Scientist: Which surface of the target, a glutaredoxin-like protein from Columba livia, does this nanobody cover?

Target: MVLCFLSRTLQLGRYSCSPLGRHLCSTSTNKPVLTLFTKKPCPLCDEAMEVLEPYKKRFVLQEVDITLPENSAWYDKYKYDIPVFHLNGKFLMKHQVDIQKFEDQLMKLELQDDGNQ

Starting nanobody: QVQLQESGGGLVQAGGSLRLSCAASGSSSKFFSMGWYRQAPGKQREFVAISINNPEVLAGSVKGRFTISRDNAKNTVYLQMNSLEPEDTAVYYCNVNDVDGEYWGQGTQVTVSA

This is the structural model for those sequences.
Amino acid sequence: MVLCFLSRTLQLGRYSCSPLGRHLCSTSTNKPVLTLFTKKPCPLCDEAMEVLEPYKKRFVLQEVDITLPENSAWYDKYKYDIPVFHLNGKFLMKHQVDIQKFEDQLMKLELQDDGNQ
Amino acid sequence: QVQLQESGGGLVQAGGSLRLSCAASGSSSKFFSMGWYRQAPGKQREFVAISINNPEVLAGSVKGRFTISRDNAKNTVYLQMNSLEPEDTAVYYCNVNDVDGEYWGQGTQVTVSA
Repeated sequence: MVLCFLSRTLQLGRYSCSPLGRHLCSTSTNKPVLTLFTKKPCPLCDEAMEVLEPYKKRFVLQEVDITLPENSAWYDKYKYDIPVFHLNGKFLMKHQVDIQKFEDQLMKLELQDDGNQ
Repeated sequence: QVQLQESGGGLVQAGGSLRLSCAASGSSSKFFSMGWYRQAPGKQREFVAISINNPEVLAGSVKGRFTISRDNAKNTVYLQMNSLEPEDTAVYYCNVNDVDGEYWGQGTQVTVSA
């Protein structure tokens, strides 16, 4: 079964891309986006993602390979710090997953969206 | 020395629309994220929307009514607010991040009258 128009990881959220003469490749979601700054290979990144596996349905994963030429500014900033995580574009944690911090930030965003309690 | 110039706020009746803009200058690198937070009187600042150049993330309370877009050539982020409700009344703050740090605008007032 084809779950997505694009050849991307099977993350929750909607993906659409308009290939004809436009660079309008946009998605929108109300789940937080967790950005992992990584490289290949990165055993510490793999270990961090194992810790986050129970939470995978509560966020959309975005990976940024800092070794790619377009990411050279991130390479300069994070090359000694990976894995580095941003949540909704803001730095969250590095080296190891801080589960309490991660859960607190997820719950804060989720409670804001669900004001019916 | 990043500087943010917000515009587009004002007074509007319920059901109306506004478009906020935030133009950023002074960065030597591209912005990773650009977005909007808001703070109503007596409440804590809350997330509205952010663009990470695909995907865009919107708070559940504004999804379907608000959209976010950006023009990377102008370092400008936009918040299109449709079907405005009195509960949307707040000071709206631009938030941007580049590789060097996080930056906030001074805020623009949006007032939605019944």

Colleague: It covers a stretch near the target's N-terminus around T27 and T29, strand residues V33, T35 and F37, the N88 to K90 turn, and helical patches around W74 and L109. Numbering is sequential along each chain, not an antibody scheme. Every structure and outcome here is a computed prediction, untested by experiment.

Scientist: The first round puts F32S/N54R/D100S into the nanobody. What happens?

Colleague: It is a far poorer predicted binder, with no reliable placement. Originally, F32 in CDR1 rests against target T35, F37, W74 and G89, and N54 in CDR2 hydrogen-bonds to C25 and T27. Losing the aromatic ring may hurt, but the substitutions can't be separated.

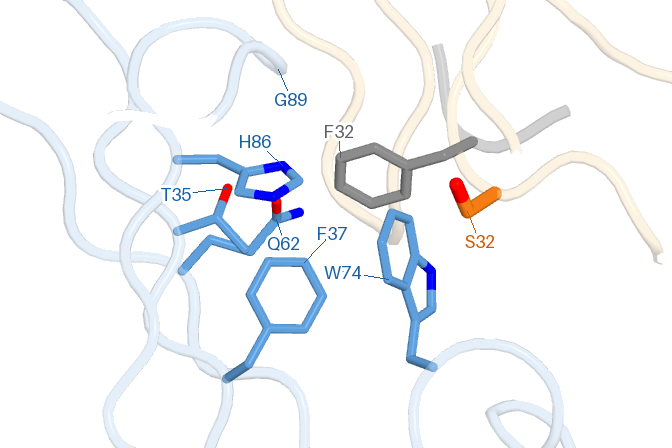
F32S near target T35, F37 and W74, with the old side chain gray, the new one orange and target residues blue. The close-ups each come from a single predicted structure, whose polar contacts are dashed; some don't hold up in repeat predictions, and the text doesn't count them.

Scientist: And P55G alone?

Colleague: That is predicted to impair binding severely, leaving the pose uncertain. P55 lies against target T27; glycine removes that side chain and probably loosens CDR2.

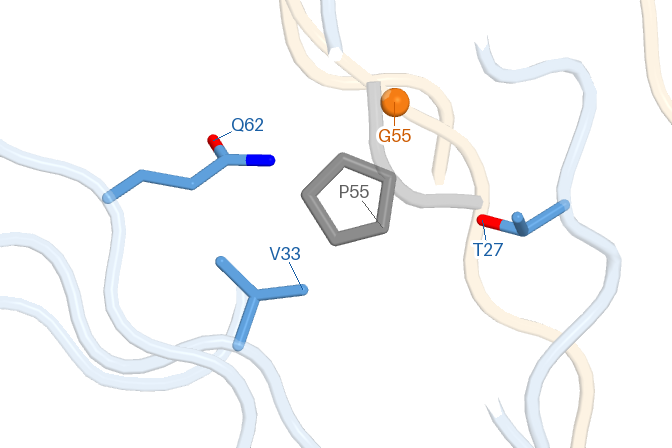
P55G with target T27, V33 and Q62.

Scientist: What about I50E/N95D/D100F?

Colleague: The modelled interface deteriorates sharply, with no dependable pose. I50 in CDR2 touches target N88, while the CDR3 positions only graze K90 and K77. Burying new negative charge could be costly.

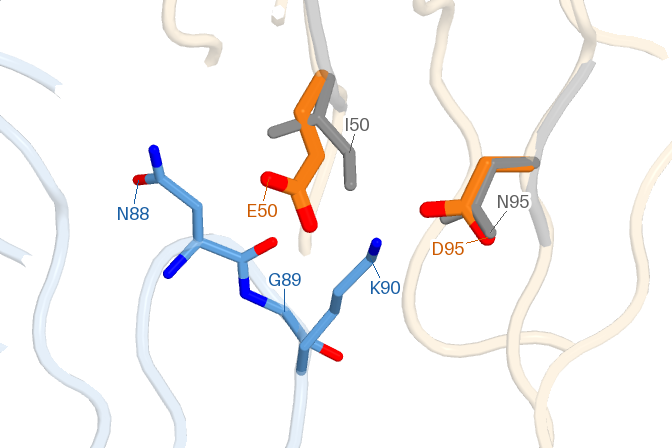
I50E/N95D overlaid on the earlier pose, near target N88, G89 and K90.

Scientist: How does I52S/V57Y fare?

Colleague: It is a much poorer predicted binder, again without a trustworthy placement. Both original CDR2 residues contact target V33, and I52 also meets N88. Serine may offer too little nonpolar surface, or tyrosine too much bulk.

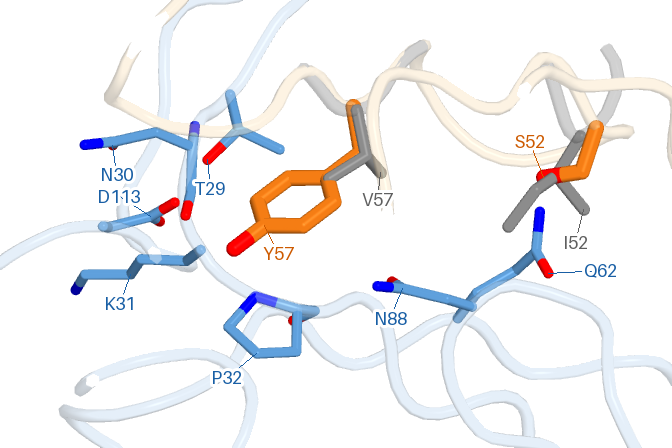
I52S/V57Y overlaid on the earlier pose, near target K31, P32 and N88.

Scientist: And E56L, also in CDR2?

Colleague: It is predicted to improve binding and becomes the current lead. Glutamate pairs its backbone with target T27 and T29. In a shifted pose, leucine keeps the T27 pairing and leans on S26, while binder I52 and P55 reach Q62. Some hydrogen bonds go, but an uncharged side chain seems to suit this spot.

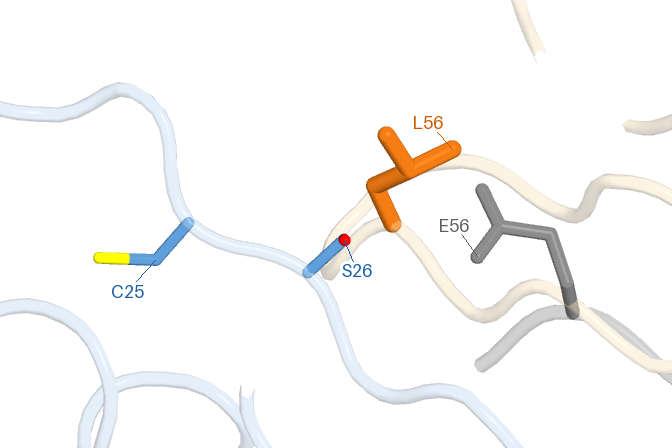
E56L beside target C25 and S26, with the old binder overlaid on the new pose.

Scientist: What does F32L/I52V do to that lead?

Colleague: The modelled interface deteriorates greatly. The binder shifts: L32 moves to target A73, W74 and K77, and V52 leaves V33, Q62 and N88 for F37 and W74. Framework F47 also loses target L109 and Q112. The smaller side chains apparently fail to hold this pose.

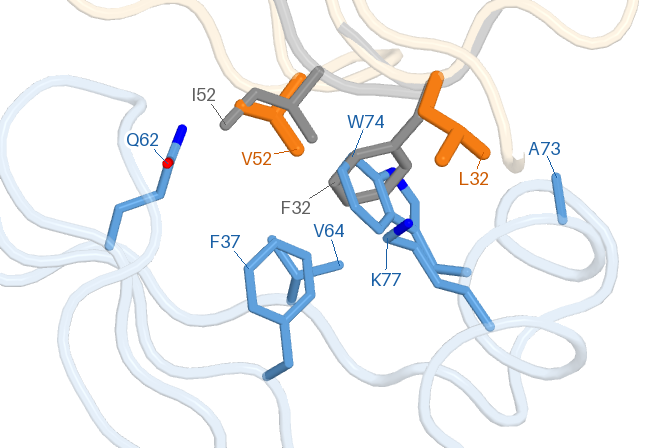
F32L/I52V near target F37, W74 and K77, with the old binder overlaid on the new pose.

Scientist: What about L58Y?

Colleague: It is a poorer predicted binder. L58 in CDR2 pairs its backbone with target T27 and T29. Tyrosine keeps T29 and touches S28, but binder I52 and P55 lose Q62 as the pose shifts. The ring may displace the loop.

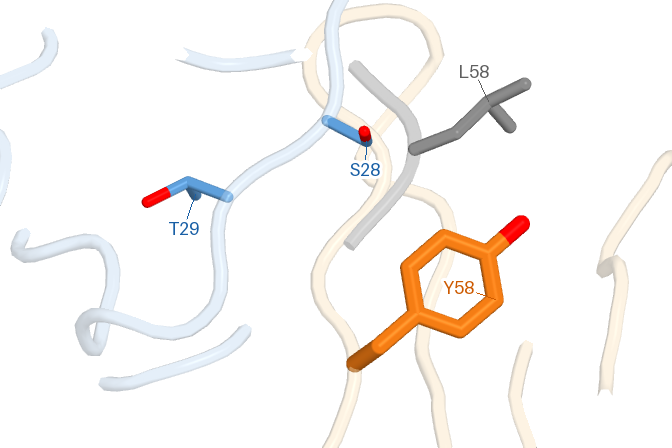
L58Y beside target S28 and T29, with the old binder overlaid on the new pose.

Scientist: And F31P/N54D/P55I?

Colleague: The modelled interface improves, so this becomes the current lead. The pose shifts, and D54 pairs its backbone with target T27, where asparagine had only faint contacts elsewhere. I55 covers V33 as well as Q62, binder L56 regains its T29 pairing, and position 31 stays off the target. Fuller strand-like pairing may explain the gain, though no substitution is isolated.

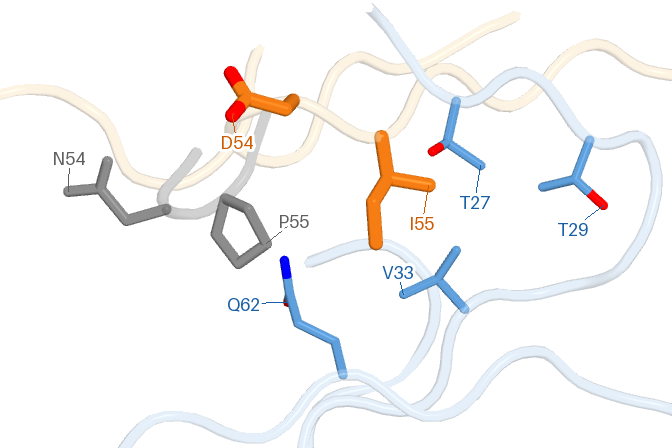
N54D/P55I near target T27, V33 and Q62, with the old binder overlaid on the new pose.

Scientist: What comes of N95H/V99Q in CDR3?

Colleague: Binding is predicted to be greatly impaired. H95 settles against target K90, but Q99 loses valine's side-chain contacts with W74 and K77, keeping A73. A polar amide may suit that patch badly, although histidine could share the blame.

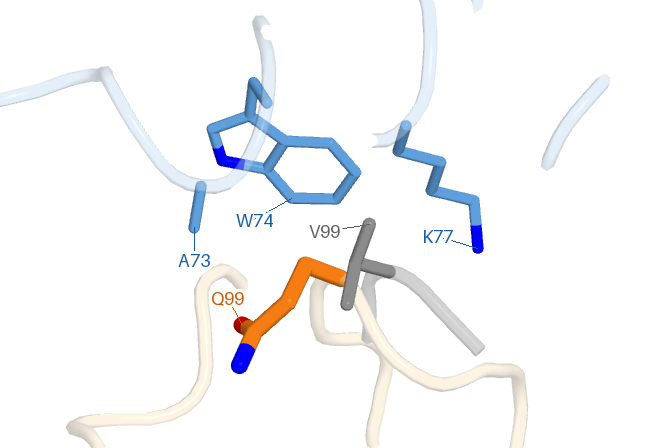
V99Q with target A73, W74 and K77.

Scientist: And I55P/N97G?

Colleague: This is a poorer predicted binder. Proline hydrogen-bonds through its backbone to target Q62 but gives up V33, and glycine in CDR3 abandons G89 and K90. The pose shifts, and binder D54 loses its T27 pairing. Either substitution could be responsible.

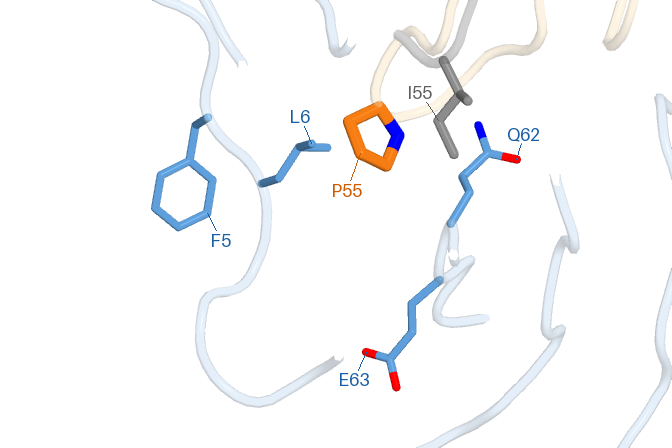
I55P near target Q62 and E63, with the old binder overlaid on the new pose.

Scientist: What does V99E do by itself?

Colleague: It is predicted to impair binding. Glutamate keeps target A73, W74 and the backbone hydrogen bond to K77, but no longer nestles against that lysine and forms no salt bridge. A charge beside tryptophan probably costs more than it returns.

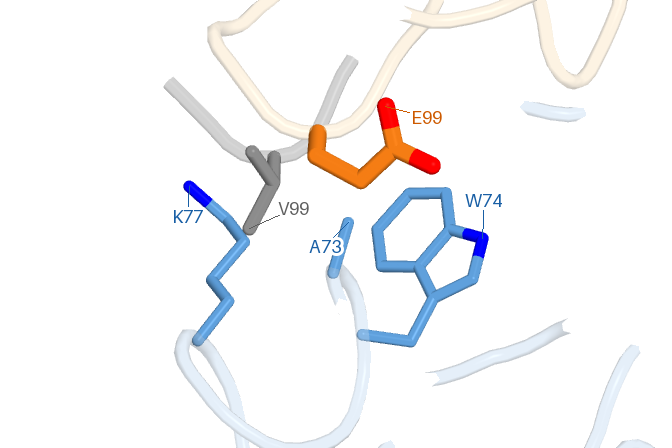
V99E with target A73, W74 and K77.

Scientist: How about N53L/V57S in CDR2?

Colleague: That is a better predicted binder, and it takes over as the current lead. Position 57 trades contact with target V33 for a hydrogen bond to the K31 backbone, and binder I52 gains one to Q62. L53 only brushes the target, so the hydroxyl is a plausible but unproven source of the gain.

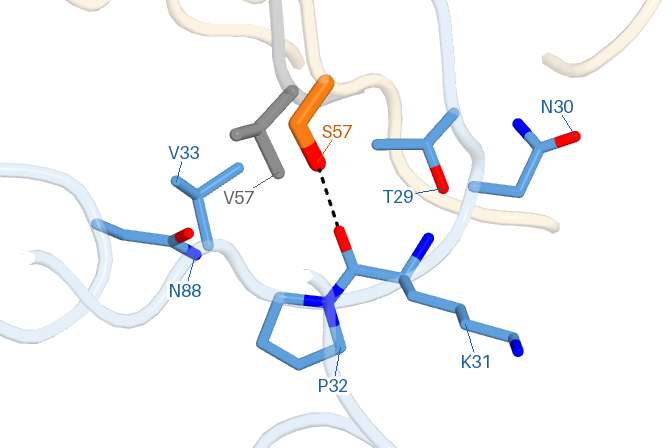
V57S near target K31, P32 and V33.

Scientist: And I55L/L56V?

Colleague: Predicted binding is essentially unchanged, so the lead stays. L55 keeps target V33 and Q62 and adds T27; V56 loses S26 but retains its backbone pairing. Similar aliphatic side chains seem interchangeable here.

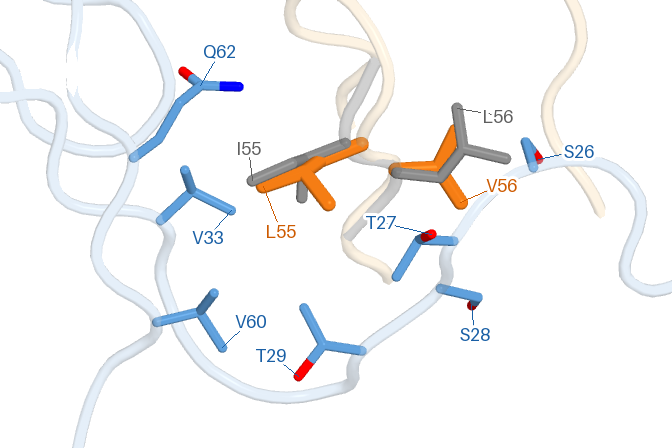
I55L/L56V with target T27, T29, V33 and Q62.

Scientist: What about S57D/V99P?

Colleague: The modelled interface deteriorates. Aspartate hydrogen-bonds to target N88 instead of K31, and binder L58 loses its bonds to T29 and N30. Proline keeps A73 and W74 but lies less closely against K77. The disturbed CDR2 pairing may be the cost.

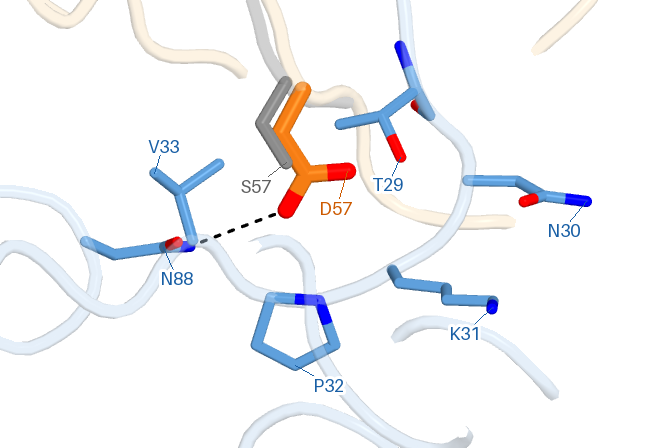
S57D near target T29, K31 and N88.

Scientist: And N97L/V99P?

Colleague: The modelled interface holds about level, and the lead stands. L97 moves from target G89 to W74, while P99 behaves as before. Proline is tolerated in this company, which hints that S57D caused the previous setback.

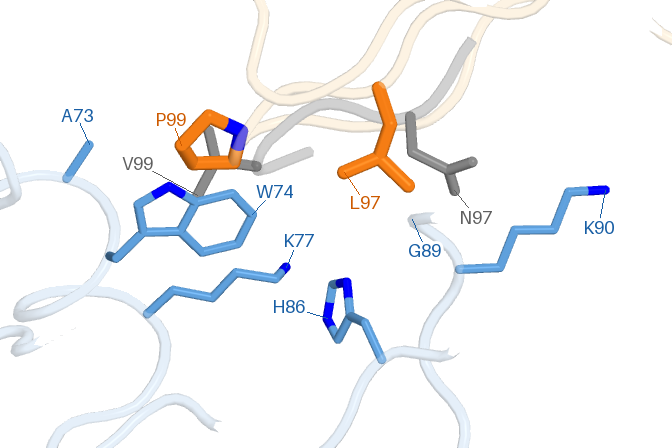
N97L/V99P near target A73, W74 and G89.

Scientist: What does N97S do alone?

Colleague: It makes little difference to predicted binding and isn't kept. Serine scarcely reaches target G89, which binder I52 now touches, so asparagine seems dispensable.

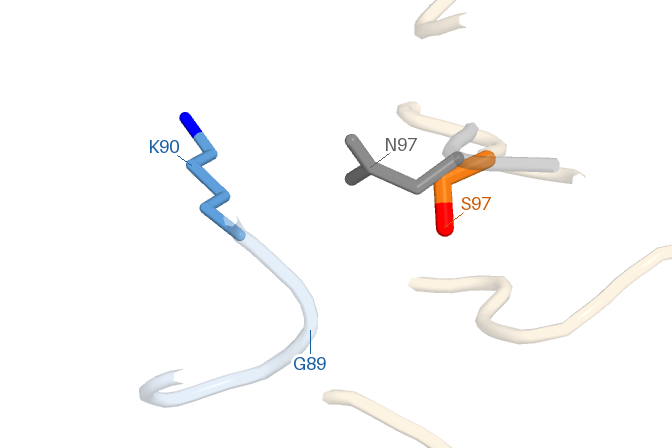
N97S beside target G89 and K90.

Scientist: And S33R/L58Y?

Colleague: That is a far poorer predicted binder. Where serine in CDR1 only grazes target G89, arginine hydrogen-bonds to the N88 backbone but brings positive charge near K90. Y58 loses the bonds to T29 and N30, and framework E46 and F47 leave the L109 helix as the pose shifts. Repulsion and bulk may both contribute.

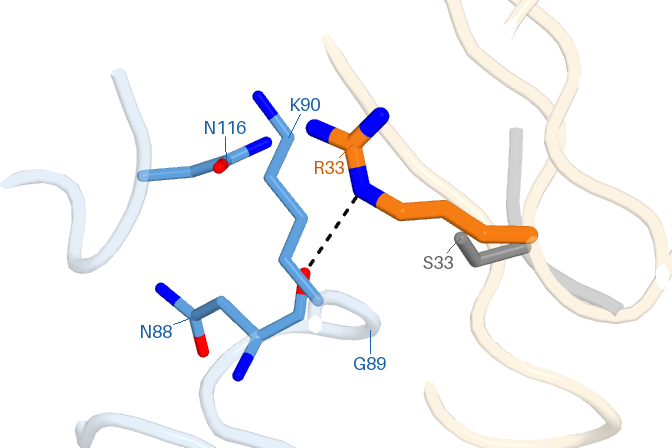
S33R near target N88, G89 and K90.

Scientist: What does F32L/I52V do on the current lead?

Colleague: Here it is predicted to improve binding, and it is carried forward. L32 keeps target F37, W74 and G89, exchanging T35 for H86, while V52 preserves isoleucine's contacts with V33, N88 and Q62. This pair displaced the earlier lead; perhaps the remodelled CDR2 now holds the pose, letting smaller side chains settle in.

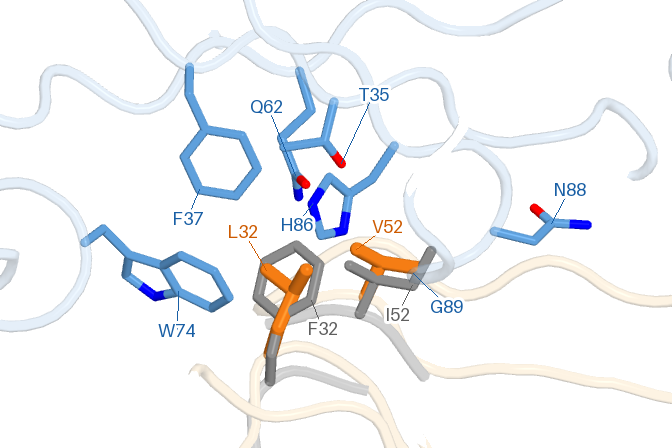
F32L/I52V with target F37, W74, H86 and N88.

Scientist: And S33N/I50V?

Colleague: Predicted binding stays about the same, so neither is kept. N33 meets target G89 more fully and V50 retains N88, but binder V99 and E102 loosen their contacts with K77 and K90. Gains and losses may cancel.

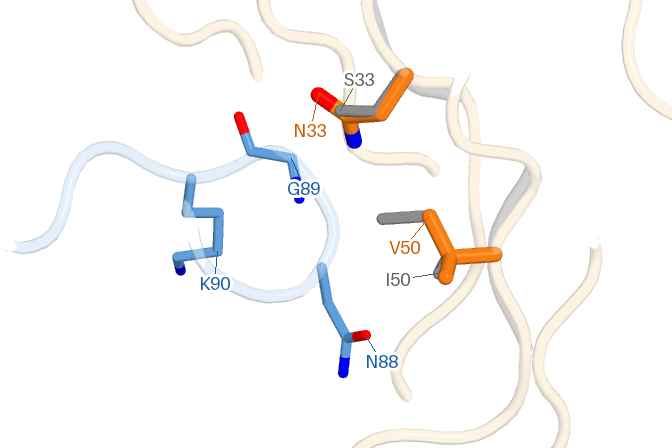
S33N/I50V near target N88, G89 and K90.

Scientist: Which design is best overall?

Colleague: The one carrying F31P/F32L/I52V/N53L/N54D/P55I/E56L/V57S. It is a far better predicted binder than the start, with a confidently modelled interface.

Final nanobody: QVQLQESGGGLVQAGGSLRLSCAASGSSSKPLSMGWYRQAPGKQREFVAISVLDILSLAGSVKGRFTISRDNAKNTVYLQMNSLEPEDTAVYYCNVNDVDGEYWGQGTQVTVSA

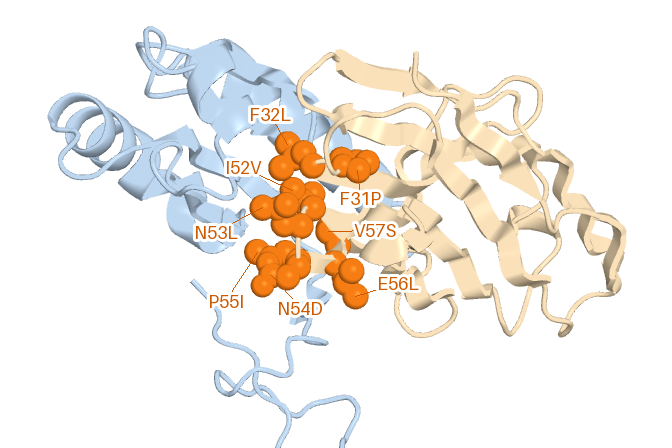
The final complex, with the target pale blue, the binder pale orange and side chains that differ from the start as orange spheres.

Scientist: So what does this target want from a binder?

Colleague: The predictions favor a CDR2 whose backbone, at 54, 56 and 58, pairs with target T27 and T29. They favor aliphatic side chains at binder 50, 52, 55 and 56, facing target N88, V33, Q62 and S26, and serine at 57 reaching the K31 backbone. Nonpolar residues at binder 32 and 99 cover the W74 patch. Framework E46 and F47 hold the target's L109 and Q112 helix, and binder E102 forms a salt bridge with K90, though none of these was varied.

The predictions disfavor glycine at binder 55, tyrosine at 58 and glutamate at 99. Arginine at 33 and aspartate at 57 are suspect, but appear only in combinations. Smaller side chains at 32 and 52 are favored only with the remodelled CDR2, so a substitution needs judging alongside its neighbours.